User: What surface does this nanobody cover on its target, a DUF1918 domain-containing protein?

Target: MRATVGDQLVQHGRVVGQHDKVGEIVEILGQEGHPPYRVRFEDGHEGLCSPGPDTEIRHKDTAR

Starting nanobody: QVQLQESGGGLVAAGGSLRLSCAASGNTSSIAFTGWYRQAPGKERELVASIASGGYTEYADSVKGRFTISRDNAKNTVYLAMASLKPEDTAVYYCAALRFGIFDFDPYNPGDWNYWGQGTQVTVSS

This is the structural model for those sequences.
């Protein structure tokens, strides 16, 4: 997994009807875009993420 | 499904050195972070150092420049090299591990870690 600052991490819900968890990458702590990431969550707190197979990257929109 | 075993603790004079080992067994490929915590009598457990599987490290301010965390992937072992030891470093030292797939992790929160060892005593005499 390789990401840049500003990308979103999305962890999909594990049961039908459970909402996805979303965080914005604010710092890359691994080498060459690799995990771990420092992530800002919807409530504004920051935490570390070592994503598993149920996590996807949504790259920031570069067309702006 | 991960077991952690610490070793290397003991009695050492102030200014001396020790190296702690944390050997992991079981599903060791699932480990994303390994950390060393310590707990002195009458105090809460505190993070000493942590290392991610990719090599990213963090240190508590109180040990920066004196302690080094490292890993040997072939042996599934994480080390804490402790130098310039002080009496205030006296504590039980615990190894902890976090698995991959944790979306929101604070290494400074002992409750966030998945697995813990039994601890090894380090005593620094003046």
């Amino acid at each position: 997994m390789r990401a840049t600052v500003g990308d979103q991490l999305v962890q999909h819900g594990r049961v039908v009807g459970q909402h996805d968890k979303v965080g914005e990458i604010v710092e890359i702590l691994g080498q060459e875009g690799h995990p771990p990431y420092r992530v800002r969550f919807e409530d504004g707190h920051e935490g570390l993420c070592s994503p598993g197979p149920d996590t996807e990257i949504r790259h920031k929109d570069t067309a702006r | 499904q991960v077991q952690l075993q610490e070793s290397g603790g003991g009695l050492v004079a102030a200014g001396g050195s020790l190296r702690l080992s944390c050997a992991a067994s079981g599903n060791t490929s699932s480990i994303a972070f390994t950390g060393w915590y310590r707990q002195a009598p009458g105090k809460e457990r505190e993070l000493v150092a942590s290392i991610a599987s990719g090599g990213y490290t963090e240190y508590a301010d109180s040990v920066k420049g004196r302690f080094t965390i490292s890993r040997d992937n072939a042996k599934n072992t994480v080390y804490l090299a402790m130098a310039s030891l002080k009496p205030e470093d006296t504590a039980v030292y615990y190894c902890a591990a976090l698995r991959f797939g944790i979306f929101d992790f604070d290494p400074y929160n002992p409750g966030d870690w998945n697995y813990w060892g039994q601890g090894t005593q380090v005593t620094v005499s003046s």

Advisor: It covers strands bearing target Q11, F41 and L48, and loops bearing P36 and S50, mainly through CDR3. Numbering is sequential along each chain, not by an antibody scheme. All structures and binding outcomes here are predicted, not measured.

User: Does F to M at position 105 weaken the binder?

Advisor: Yes, predicted binding is weaker. This CDR3 residue keeps its backbone hydrogen bond with target L48, but methionine loses the ring's packing against that leucine, which probably matters.

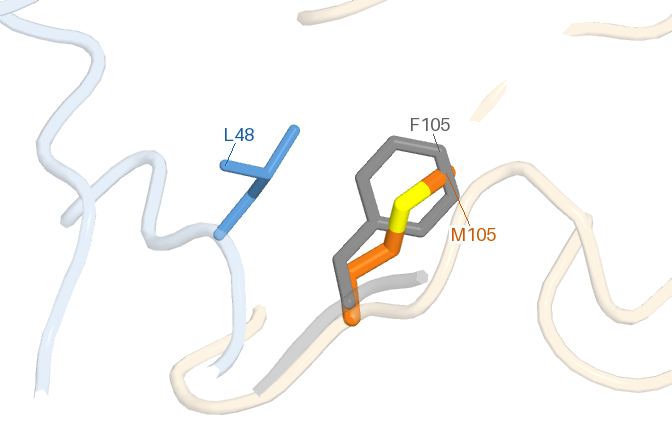
F to M at position 105 beside target L48, with the old side chain gray, the new orange and the target blue. In every panel, a dashed line is a polar contact in that particular model; only those that persist from model to model count as bonds in the text.

User: Where does G to M at position 101 land?

Advisor: Below the working design, by prediction. This CDR3 residue keeps its backbone bond with target S50, loses one to Q11, and now meets G52 and P53. The loop may prefer glycine's flexibility to extra packing.

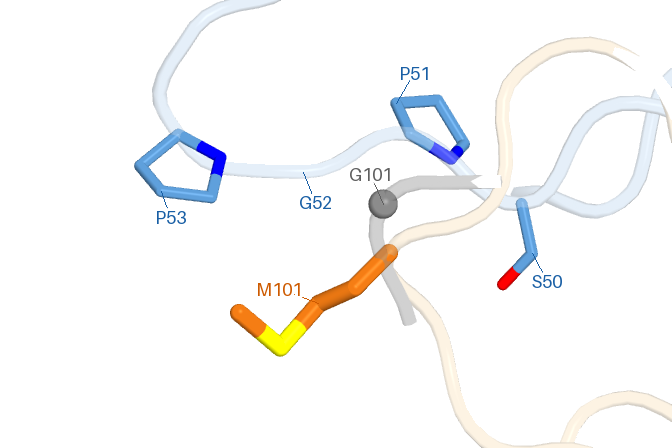
G to M at position 101, with target S50, G52 and P53.

User: Is it bad news to combine F to P at position 33, F to V at 100, G to V at 101 and I to V at 102?

Advisor: Yes, predicted binding is far worse. Originally, F33 in CDR1 rests against target P36 and L48, while the others engage target S50. The variant cannot be placed reliably, and no single substitution can be blamed.

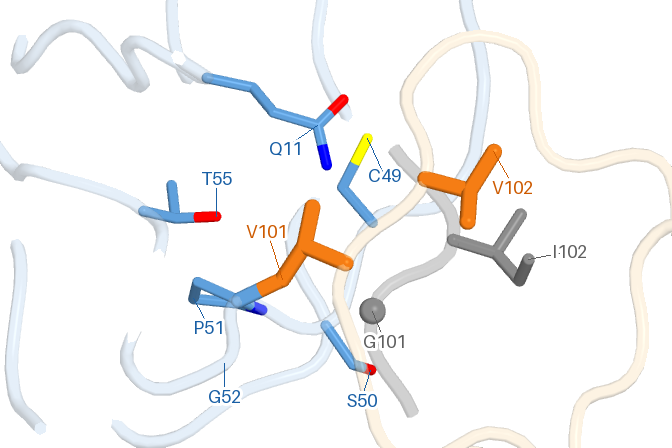
G to V at position 101 and I to V at 102, near target Q11 and S50.

User: Does G in place of F at position 103 weaken binding?

Advisor: Yes, it is predicted to. Binder F103 nestles among target residues including L9, V22, F41 and C49. Glycine leaves the binding arrangement uncertain, plausibly because nothing fills that largely nonpolar patch.

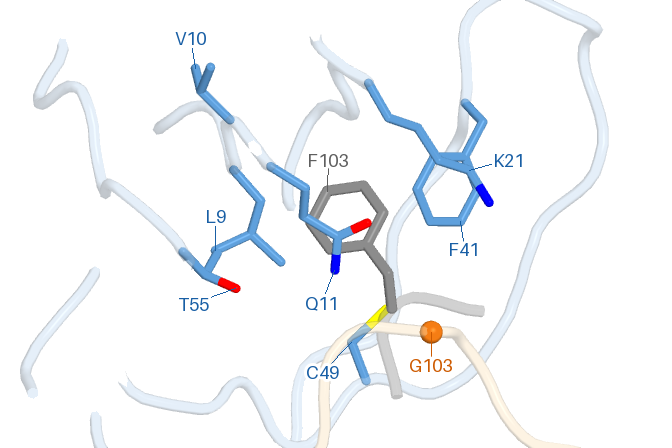
F to G at position 103, with target L9, F41 and C49.

User: Where does G to K at position 101 land?

Advisor: Below the working design in the predictions. Like methionine, lysine keeps the bond with target S50, loses the one to Q11 and reaches G52 and P53. Charged or neutral, a long side chain seems unwelcome.

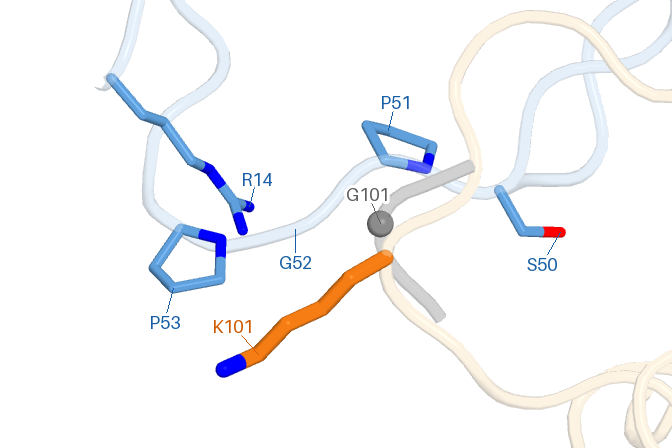
G to K at position 101, with target S50, G52 and P53.

User: Is F to H at position 103 bad news?

Advisor: Yes, modelled binding is worse. Histidine hydrogen-bonds to target Q11 and still touches F41, but loses contacts including L9, K21 and C49. It may be too polar for this patch.

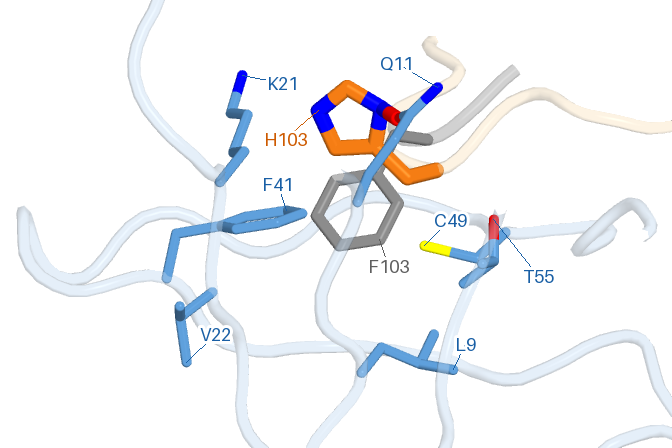
F to H at position 103, with target Q11, F41 and C49.

User: Does F to W at position 105 make a weaker binder?

Advisor: Yes, weaker by prediction. Tryptophan retains both the packing and the backbone bond with target L48, and adds a hydrogen bond to S50. The contacts do not explain the decline.

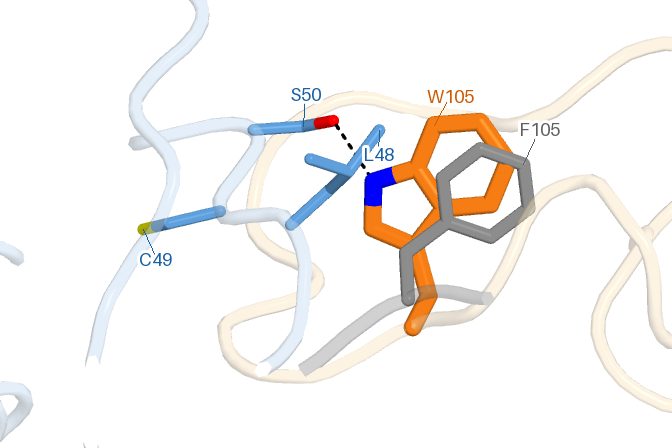
F to W at position 105, with target L48, C49 and S50.

User: Where does F to H at position 100 land?

Advisor: Above the working design in the predictions, so it is carried forward. Phenylalanine leans against target S50, whereas histidine hydrogen-bonds to it, probably a better match for a small polar residue. The gain comes even though binder G101 loses its bond to target Q11, so that bond appears dispensable.

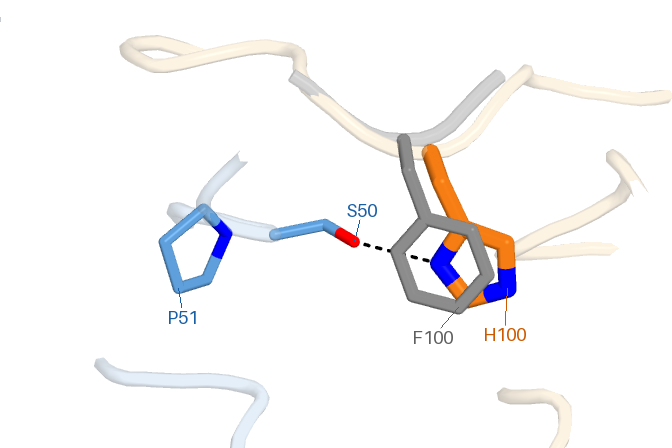
F to H at position 100, with target S50 and P51.

User: Is it bad news to combine G to P at position 101, I to G at 102, D to V at 104 and P to I at 107?

Advisor: Yes, computed binding is far worse. In the working design, the first two bond through their backbones with target S50, binder D104 meets target F41 and H45, and binder P107 touches target L48. No dependable arrangement emerges for the variant, and the individual effects cannot be separated.

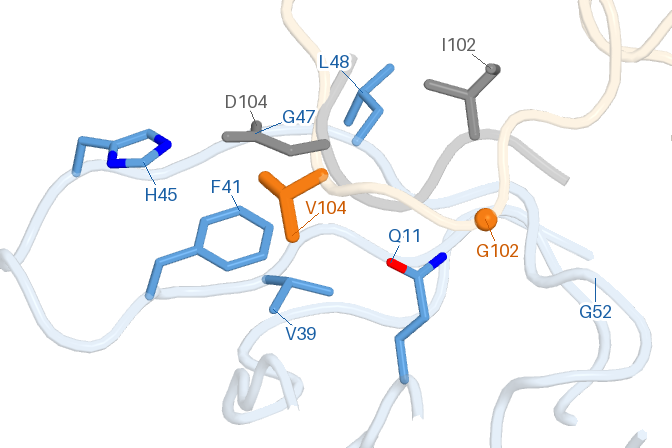
D to V at position 104 and I to G at 102, overlaid on the earlier pose near target Q11, F41 and H45.

User: Does binding weaken with A to F at position 52, E to Q at 58, F to Y at 103 and D to W at 104?

Advisor: Yes, it is predicted to be far weaker. Beforehand, in CDR2, A52 touches target P36 and E58 forms a salt bridge with target R38, while binder F103 and D104 both meet target F41. Afterwards the binder's placement is uncertain. Added bulk or lost charge could contribute, but this trial isolates neither.

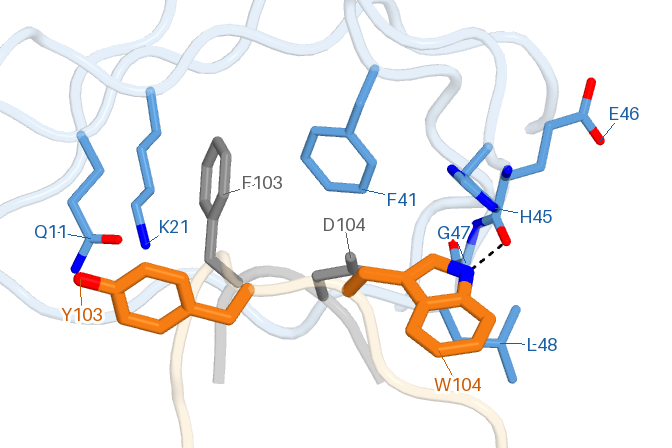
F to Y at position 103 and D to W at 104, near target K21, F41 and H45.

User: Where does F to I at position 103 land?

Advisor: Higher in the predictions, and it joins H100 in the working design. Isoleucine covers less than the ring does, retaining target Q11, K21, F41 and C49. Meanwhile, binder D104 gains a salt bridge with target K21 and a backbone bond with target L48. A compact hydrophobic side chain may fill the patch while letting its neighbour settle.

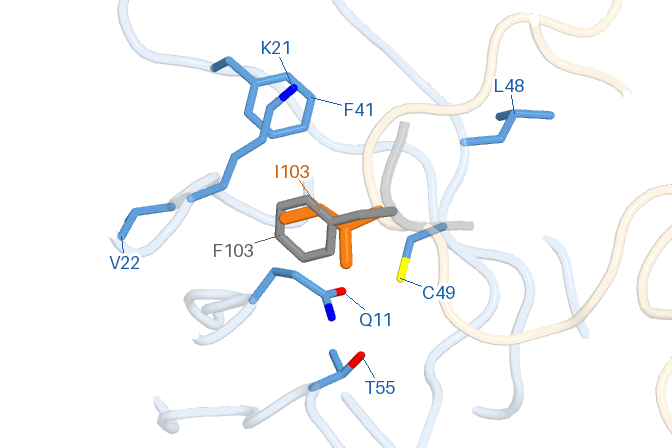
F to I at position 103, with target Q11, K21, F41 and C49.

User: Is it bad news to combine Y to W at position 56, L to A at 98, I to P at 102 and Y to G at 108?

Advisor: No, it is good news for predicted binding, and all four enter the working design. In CDR2, the larger W56 keeps tyrosine's contacts with target L29 and P36 and also reaches L48. Binder P102 gives up the backbone bond with target S50 and only grazes the surface. Positions 98 and 108 make no lasting target contact before or after.

Elsewhere, binder F33 gains packing with target S50, binder I103 reaches target L9, and binder G101 bonds to target T55, while binder D104 loses its backbone bond with target L48. The credit belongs to the set.

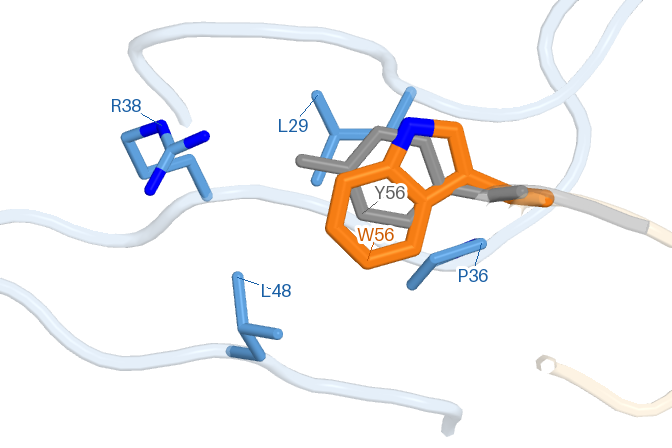
Y to W at position 56, with target L29, P36 and L48.

User: Does P to L at position 102 weaken the binder?

Advisor: Yes, expected binding is weaker. Leucine restores the backbone bond with target S50, and binder D104 regains its own with target L48. However, binder G101 loses its bond to target T55, and binder I103 loses a backbone bond to target Q11 and contact with V22. Proline's rigidity may position its neighbours.

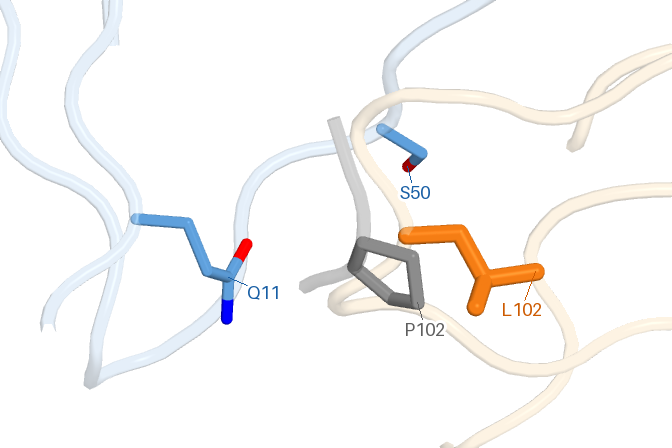
P to L at position 102, with target Q11 and S50.

User: Where does A to Q at position 32 land?

Advisor: Far below the working design, by prediction. This CDR1 alanine only brushes target S50, whereas glutamine presses against it and forms a hydrogen bond. Binder H100 and G101 both lose their bonds to that serine, and G101 also loses target T55. Glutamine seems to displace CDR3 from its partner.

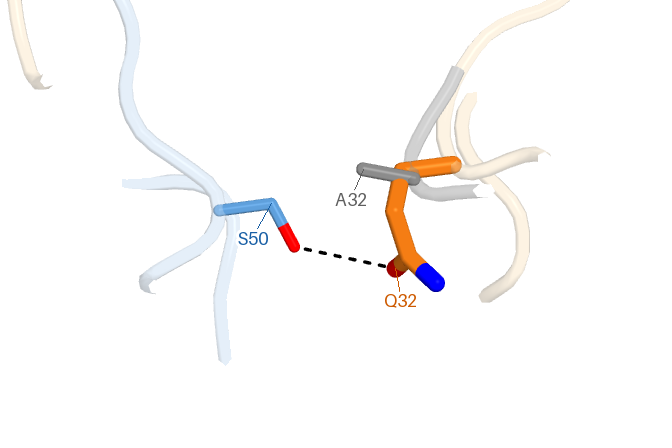
A to Q at position 32, with target S50.

User: Is F to N at position 105 bad news?

Advisor: Yes, modelled binding is far worse. Asparagine scarcely reaches target L48, losing both the packing and the backbone bond. Binder W56 also loses that leucine, and new contacts elsewhere do not compensate. With methionine and tryptophan also worse, phenylalanine's particular size and shape seem to matter.

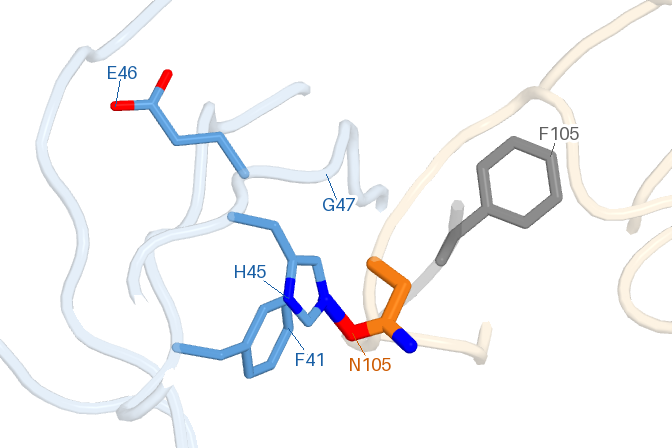
F to N at position 105, with the old binder overlaid on the new pose near target F41, H45 and G47.

User: Does P to F at position 102 make a weaker binder?

Advisor: Yes, far weaker in the predictions. Like leucine, phenylalanine recovers the backbone bond with target S50. Its neighbours gain some contacts, but binder G101 loses its bond to target T55, and binder I103 loses its bond to target Q11 and contact with L9. Again, loop shape may outweigh the recovered bond.

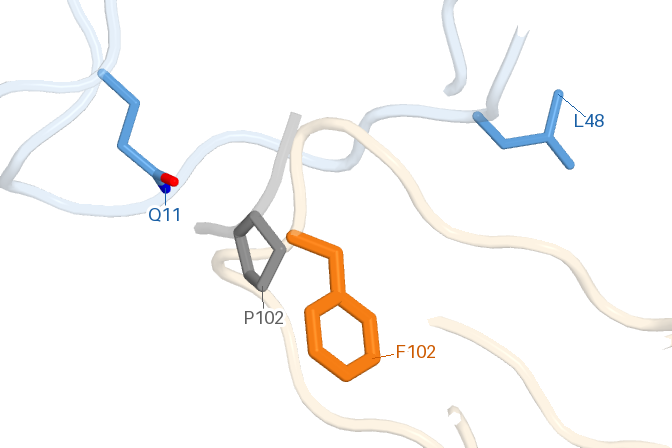
P to F at position 102, with target Q11 and L48.

User: Which design is best overall?

Advisor: The one carrying W56, A98, H100, P102, I103 and G108. It is predicted to bind far better than the start, with a confidently modelled interface.

Final nanobody: QVQLQESGGGLVAAGGSLRLSCAASGNTSSIAFTGWYRQAPGKERELVASIASGGWTEYADSVKGRFTISRDNAKNTVYLAMASLKPEDTAVYYCAAARHGPIDFDPGNPGDWNYWGQGTQVTVSS

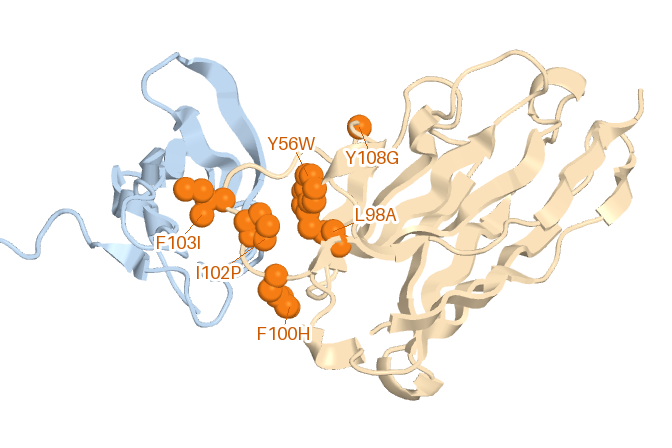
The final complex, with the target pale blue, the binder pale orange and side chains that differ from the start as orange spheres.

User: What does this target want from a binder?

Advisor: The predictions favor a CDR3 with histidine at 100 and glycine at 101, both bonding to target S50, followed by proline at 102. They favor a compact hydrophobic residue at 103 against target F41 and C49, and phenylalanine at 105 against target L48. Binder D104 pairs with target K21, and the binder's aromatic F33 and W56 cover target P36 and L48, though none of these three is tested alone.

The predictions argue against glutamine at 32, long side chains at 101, leucine or phenylalanine at 102, glycine or histidine at 103, and methionine, tryptophan or asparagine at 105. A new hydrogen bond is best judged alongside what the neighbouring residues lose.